The surface that this nanobody covered on its target, a PilZ domain-containing protein from Bacillaceae, was a patch of strands bordered by loops and a helix. It mixed small hydrophobic side chains with polar and charged ones. All structures and binding effects described here were predicted by computation, and none was measured.

Target sequence: MKYKRNEPFRYEFGMPVRVNFYISRINGKTTASSEGEGRVLDISPSGLRMQTSLDIPSNQDVELTMHMTIGSREIALIGNIIWQKKVFPSFQYGVEMISDAFEDQIIYALKEFQKQHRSNNGNDK

Starting nanobody: QVQLQESGGGLVQAGGSLRLSCAASGSSISDAYVGWYRQAPGKQREFVAISHALGASYAGSVKGRFTISRDNAKNTVYLQMNSLEPEDTAVYYCNVYVDKRDYWGQGTQVTVSA

In silico complex, binder last:
């Protein structure tokens, strides 16, 4: 049973995580794109912030298919770009998951990653 | 309302091949996100492959060995698994995301013996 107050937990990566992505749809229309590469700066169960040199047309409804690894766990995510920020020489994008169907992959990957990280730190006291 | 039925699992020796099939009914998969996930006993379900229309992505552990494909006329998703390793042993689940809904099959067991 989930808590009814499942607050967005946002984890900021100390070293940004590589992500591969492609554009799946633009304005609801299936499209073809080559695979792009970026870095995920932070992530929550419902969204992420990504940096890439690619200028994605953020004034449209863009869906991305993304693949990344958190710790040793690979996850696939689908999301919509909700904002763009120019950060020379790159761009940053806020990406919201298209549904809660992808939240479990994010949650489990972060819990496992943080448990190992916290356990190691706690053991060192 | 989409129903998914996986088949093609079984026992195979390391180095062997299997092809998994996932027959969909109730909606067309031609514009769907389709994927394969797997779950070993006592582990969380993990990503294997995902595809939309012309693109595909693979987990690093299976890239070059596994290929996702679909036959829209048969409304069926496939996973071709080559060069199987014991670490590939898991229940494999077909996944379809269409019309803002997420559908899963019941799973098919793949067992790779040394």
């Amino acid at each position: 049973m989930k808590y009814k107050r499942n607050e967005p937990f946002r984890y900021e990566f100390g070293m940004p995580v590589r992500v591969n992505f492609y554009i799946s749809r633009i304005n609801g229309k299936t499209t073809a794109s080559s695979e792009g590469e970026g870095r995920v700066l932070d992530i929550s169960p419902s969204g992420l912030r990504m940096q890439t040199s690619l200028d994605i047309p953020s004034n449209q409804d863009v869906e991305l298919t993304m693949h990344m690894t958190i710790g040793s766990r690979e996850i696939a995510l689908i999301g919509n770009i909700i904002w763009q920020k120019k950060v020379f020489p790159s761009f940053q994008y806020g990406v919201e998951m298209i549904s809660d169907a992808f939240e479990d992959q994010i949650i489990y990957a972060l819990k496992e990653f943080q448990k190992q990280h916290r356990s190691n730190n706690g053991n060192d006291k | 309302q989409v129903q998914l039925q996986e088949s093609g699992g079984g026992l195979v020796q390391a180095g062997g091949s299997l092809r998994l099939s996932c027959a969909a009914s109730g909606s067309s998969i031609s514009d769907a996100y389709v994927g394969w996930y797997r779950q070993a006993p006592g582990k969380q379900r993990e990503f294997v492959a995902i595809s939309h229309a012309l693109g595909a992505s693979y987990a690093g552990s299976v890239k070059g060995r596994f290929t996702i494909s679909r036959d829209n006329a048969k409304n069926t998703v496939y996973l071709q698994m080559n060069s199987l390793e014991p670490e590939d042993t898991a229940v494999y689940y077909c996944n379809v995301y269409v019309d803002k809904r997420d559908y899963w099959g019941q799973g098919t067991q793949v067992t790779v013996s040394a």

Residues are numbered sequentially along each chain, not by an antibody scheme. In the starting model, the binder's Y33 in CDR1 hydrogen-bonded to target S24 and E63 and lay against I78. The binder's CDR2 ran along target Y22, S24 and the T30 to A32 loop, while CDR3 met target I98, S99 and A101. This design was the first lead, and each variant was built on and compared with the current lead. All substitutions refer to the binder.

Y33K was strongly disfavored by the calculation. The tyrosine had offered both hydrogen bonds to target S24 and E63 and a ring to set against S24 and I78, and with lysine the binder could not be placed reliably. A positive charge might seem to suit E63, but a flexible chain was probably a poor substitute for that ring.

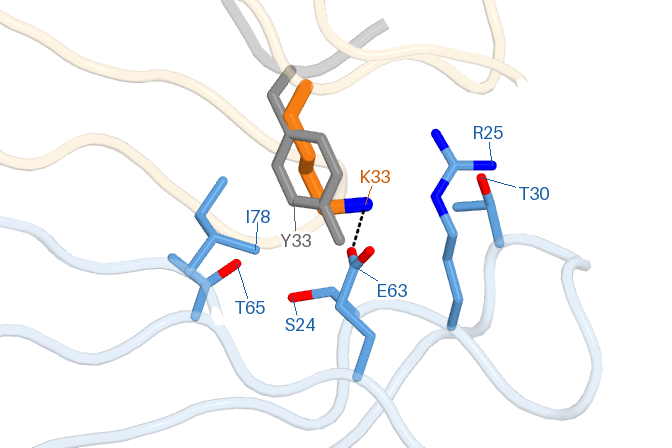
Y33K is shown near target S24, E63 and I78, with the old side chain gray, the new one orange and target residues blue. The close-ups each come from a single predicted structure, whose polar contacts are dashed; some don't hold up in repeat predictions, and the text doesn't count them.

A variant combining I50V and Y58D in CDR2 with Y97R in CDR3 ranked far worse. In the current lead, I50 rested on target I78, Y97 lay against I98 and S99, and Y58 only grazed H67 and E74. No dependable complex emerged. Trimming a hydrophobic contact and exchanging aromatic rings for charges could each have hurt, and their effects could not be separated.

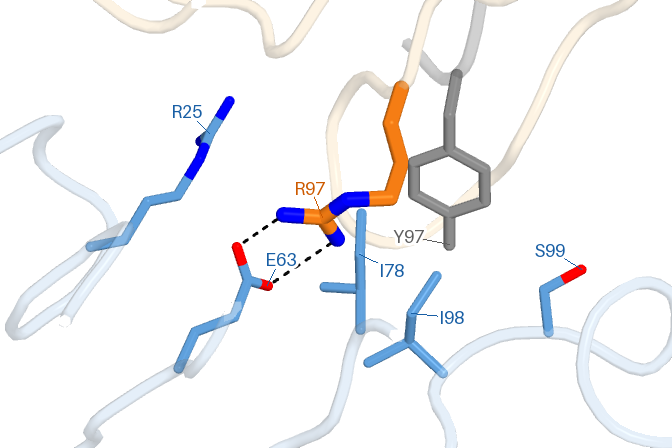
Y97R is shown with target R25, E63, I78, I98 and S99.

Y33W also ranked far worse, and its binding mode was uncertain. Tryptophan is aromatic like tyrosine, but it is bulkier and lacks the hydroxyl. Together with the lysine result, this suggested that the site by target S24, E63 and I78 needed a particular shape and hydrogen-bond geometry.

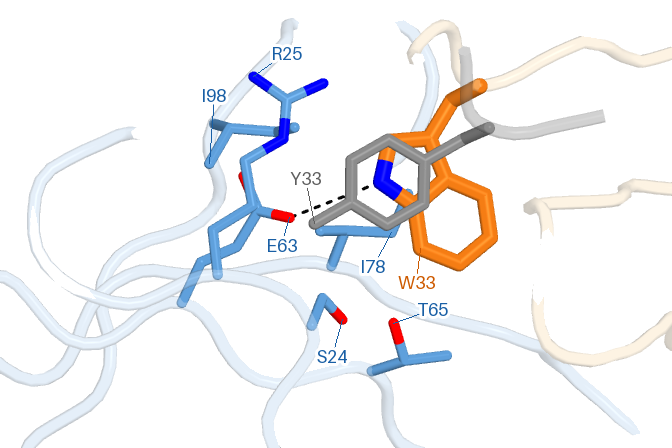
Y33W is shown with target S24, E63, I78 and their neighbors.

The calculation disfavored I50R. The isoleucine had made a nonpolar contact with target I78, whereas the arginine variant had no well-defined position on the target. Burying a long, charged side chain against a hydrophobic strand residue was a plausible cost.

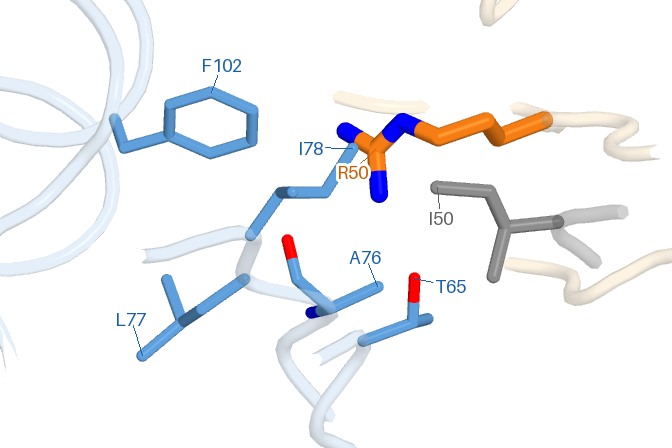
I50R is shown with target T65, A76, L77, I78 and F102.

D102A, in CDR3, was strongly favored and became the current lead. The aspartate had pressed against target A101 on the helix, while the alanine hardly reached it. That smaller contact did not itself explain the gain. One possibility is that the carboxylate had been shedding water beside a nonpolar residue with no hydrogen bond in return, a penalty that alanine avoids.

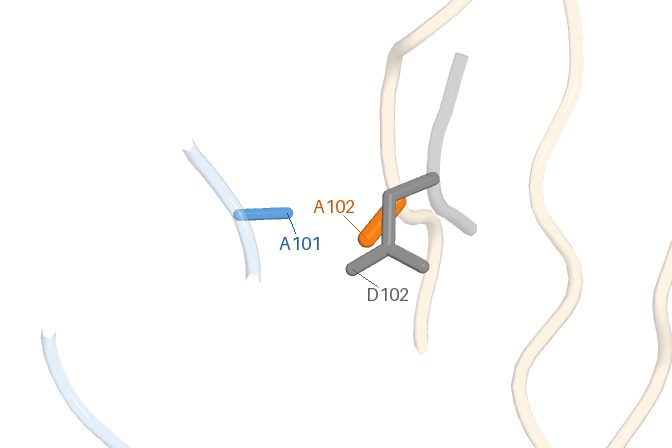
D102A is shown beside target A101.

Introducing Y33F, G55F and Y97F together made the design rank far worse. F33 still lay against target S24, E63 and I78, but without a hydroxyl it lost the hydrogen bonds. In CDR2, F55 covered target Y22, A32 and S33 but gave up the glycine's backbone bond to Y22, and the binder's L54 left target T30 and T31. F97 kept target F102 and traded I78 for I98 and S99. The missing hydrogen bonds were a likely cost, though no one substitution could be blamed.

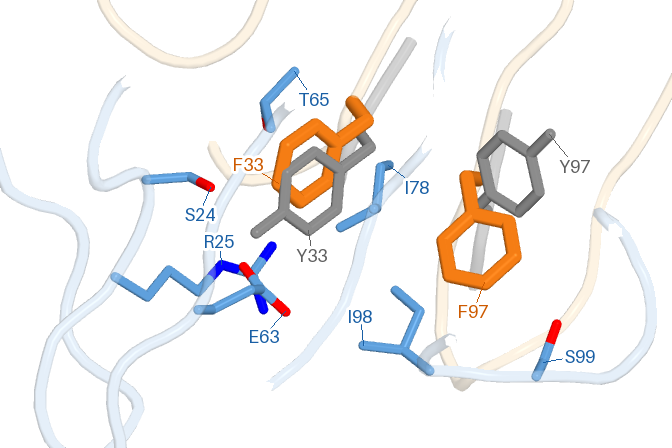
Y33F and Y97F are shown with target residues including S24, E63, I78, I98 and S99.

V98L left the ranking essentially unchanged and was not kept. Neither side chain at this CDR3 position made lasting contact with the target, so the extra carbon had little to act on. A hydrogen bond from the binder's S57 to target H67 disappeared without an evident penalty.

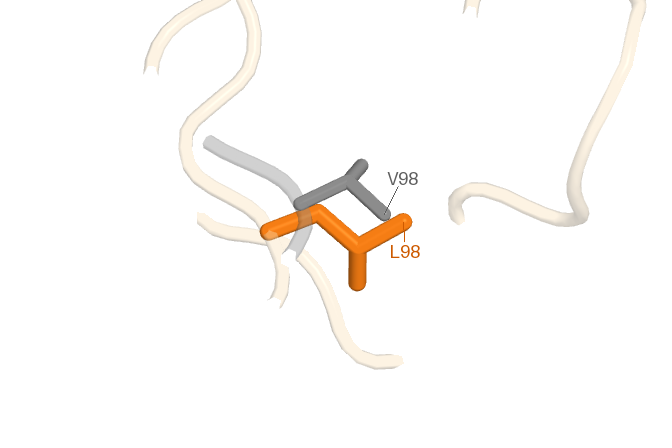
V98L is shown with no target residue close enough to be drawn.

The combination of I50P and A59D in CDR2 with K100R in CDR3 was heavily disfavored, and the model gave no trustworthy arrangement. Before the change, I50 sat on target A76 and I78, A59 brushed H67 and E74, and the K100 backbone bonded to S99. Proline may have distorted the binder's strand, or aspartate may have repelled target E74, but neither was tested alone.

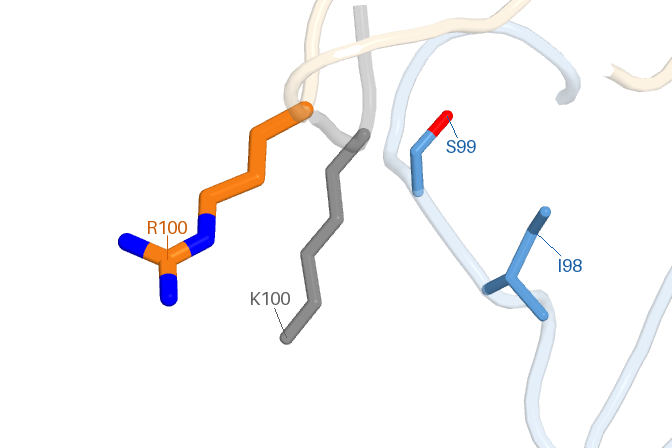
K100R is shown near target I98 and S99, with the variant laid onto the earlier design's pose.

With A56I in CDR2, the design ranked worse. Isoleucine only skimmed target Y22, just as alanine had, while the binder's L54 lost target T30 and T31 and its Y33 lost target I98. The branched side chain may have shifted the loop without gaining a useful contact of its own.

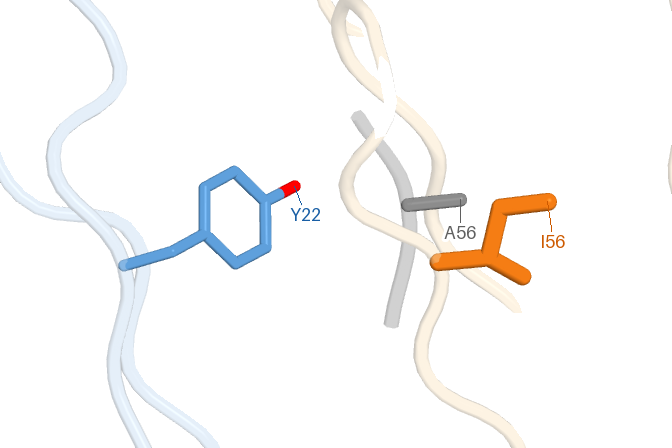
A56I is shown beside target Y22.

S57L, also in CDR2, was neither favored nor disfavored, so the current lead stood. Leucine replaced the serine's hydrogen bond to target H67 with packing across Y22, E35, T65, M66 and H67. Elsewhere, gains included a salt bridge from the binder's D31 to target R25, but its Y33 lost R25 and I98 and its L54 lost T30. These changes apparently offset each other, a reminder that a broader contact need not improve a design.

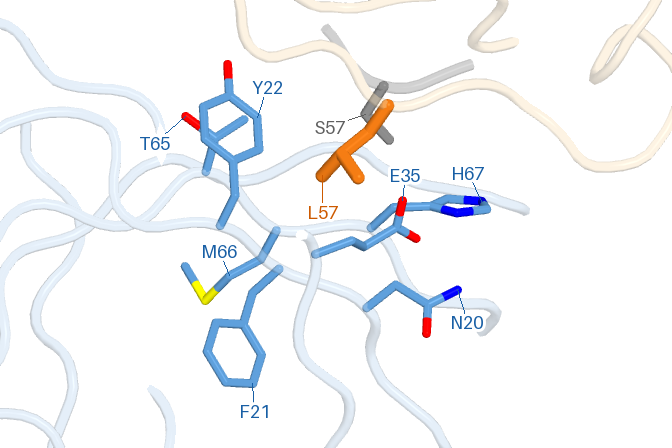
S57L is shown with target residues including Y22, E35, T65, M66 and H67.

A variant carrying D31S in CDR1 with G55I and A56E ranked far worse. The backbone hydrogen bonds from binder position 31 to target R25 and from position 55 to Y22 both vanished. S31 merely grazed target T30, I55 leaned on Y22, and E56 remained as peripheral as the alanine. The binder's L54 again lost target T30 and T31, which suggested a less snug CDR2 without identifying the cause.

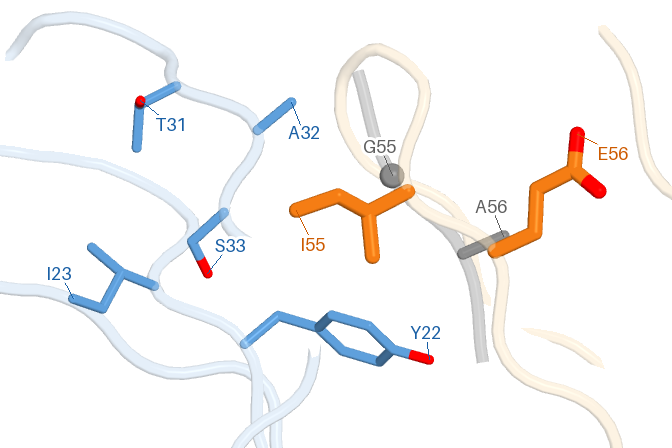
G55I and A56E are shown with target Y22, I23, T31, A32 and S33.

D31S combined with G55K and S57T was favored, and all three substitutions entered the current lead. This time S31 preserved the backbone bond to target R25. Where glycine had bonded to target Y22 through its backbone, K55 lay along Y22 and A32 and hydrogen-bonded to the backbone of S33. T57 packed against target H67 instead of bonding to it, and the binder's K100 gained a hydrogen bond to target N80. Lysine's nonpolar stem and polar tip may have suited this loop edge, but the credit belonged to the set.

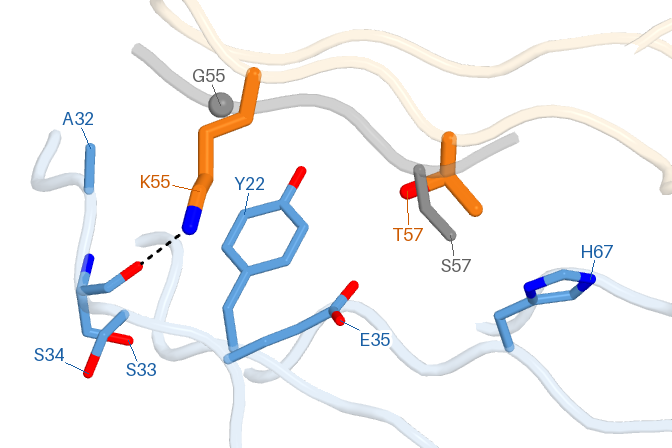
G55K and S57T are shown with target Y22, A32, S33, S34, E35 and H67.

Y58N, A59V and K100V together were strongly disfavored. N58 lost the tyrosine's faint contact with target H67 and E74, and V59 settled against H67. V100 could not make the lysine's hydrogen bond to target N80 and scarcely reached I98 and S99, while the binder's Y97 lost target I78. These losses may have outweighed new contacts between CDR2 and target T30 and T31, though the substitutions were not separated.

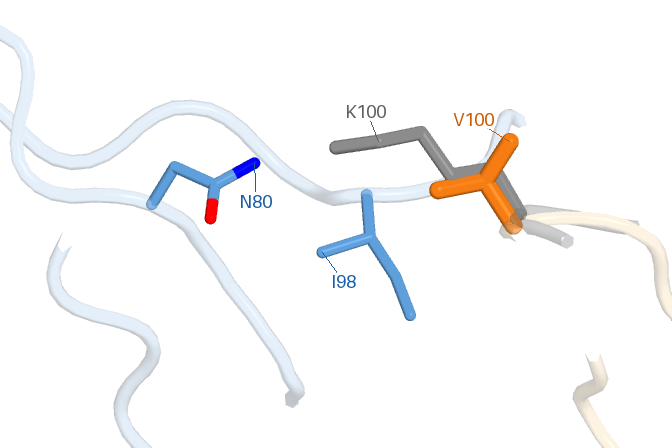
K100V is shown with target N80 and I98.

H52N, in CDR2, ranked better and was carried forward. Asparagine retained the histidine's hydrogen bond to the target S24 backbone and its packing on S24 and T30, and it added a bond to the backbone of target T31. The binder's L54 also regained target T30 and T31, and its Y33 regained I98. A compact amide probably fitted between strand and loop more easily than the ring had.

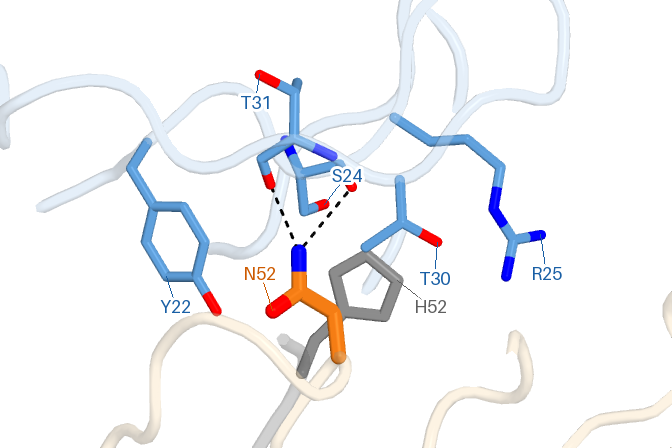
H52N is shown with target Y22, S24, R25, T30 and T31.

A59R made no appreciable difference to the ranking and was set aside. Despite its complementary charge, arginine formed no salt bridge with target E74 and stayed at its fringe, as alanine had. A new contact between the binder's framework F47 and target I75 brought no evident benefit.

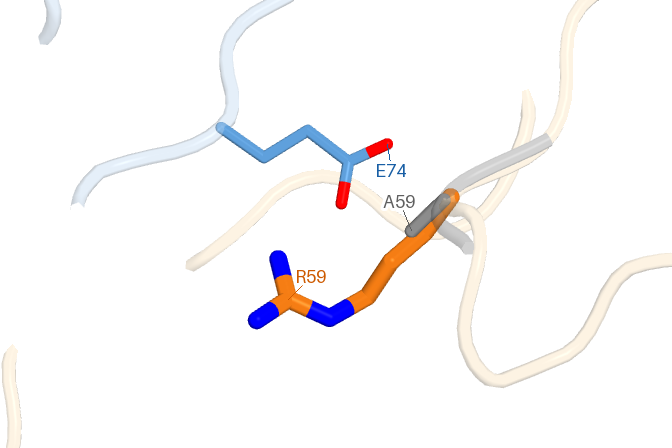
A59R is shown near target E74.

The L54Q variant ranked level with the current lead and was not adopted. Leucine had covered target T30, T31 and A32, whereas glutamine kept the threonines, lost A32 and hydrogen-bonded to the T30 backbone. At this CDR2 position, a polar contact seemed to be an even trade for a nonpolar one.

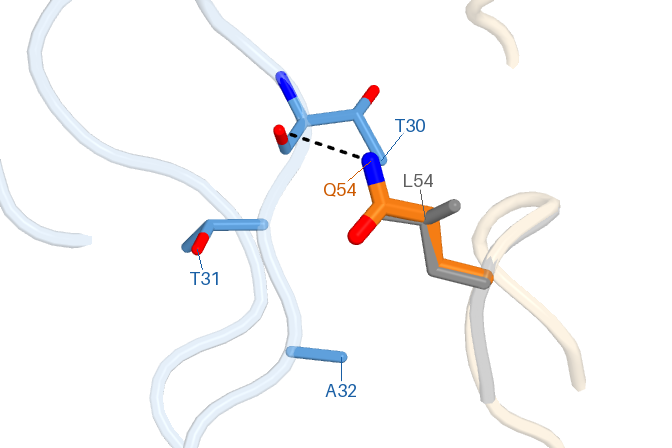
L54Q is shown with target T30, T31 and A32.

The best design overall carried D31S, H52N, G55K, S57T and D102A. It ranked far better than the starting nanobody, and its interface was predicted with confidence.

Final nanobody: QVQLQESGGGLVQAGGSLRLSCAASGSSISSAYVGWYRQAPGKQREFVAISNALKATYAGSVKGRFTISRDNAKNTVYLQMNSLEPEDTAVYYCNVYVDKRAYWGQGTQVTVSA

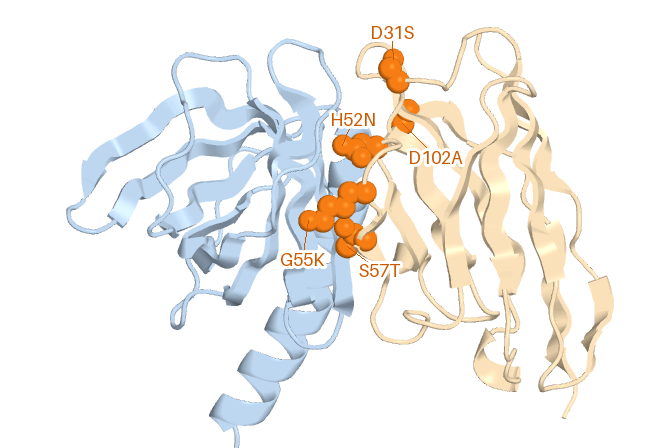
The whole final complex is shown with the target pale blue, the binder pale orange and the side chains that differ from the start as orange spheres.

Against this target, the predictions favored a tyrosine at binder position 33, bonding to target S24 and E63, and an isoleucine at 50, resting on I78. They preferred alanine to aspartate at 102, beside target A101, and asparagine to histidine at 52, facing the target backbone at S24 and T31. Lysine at 55, serine at 31 and threonine at 57 were supported only as a group. The binder's Y97, on target I98, S99 and F102, and its K100, bonded to N80, appeared worth keeping, although neither was changed alone. Framework residues, including Y37 on target Q105, Q44 on Y108 and F47 on A76, completed the modelled interface but were never varied.

Binder positions 54, 57, 59 and 98 tolerated the single substitutions tried without gaining from them. The calculations argued against replacing Y33, putting a charge at 50 or adding branched bulk at 56, and they tended to disfavor variants that lost hydrogen bonds to the target's strands.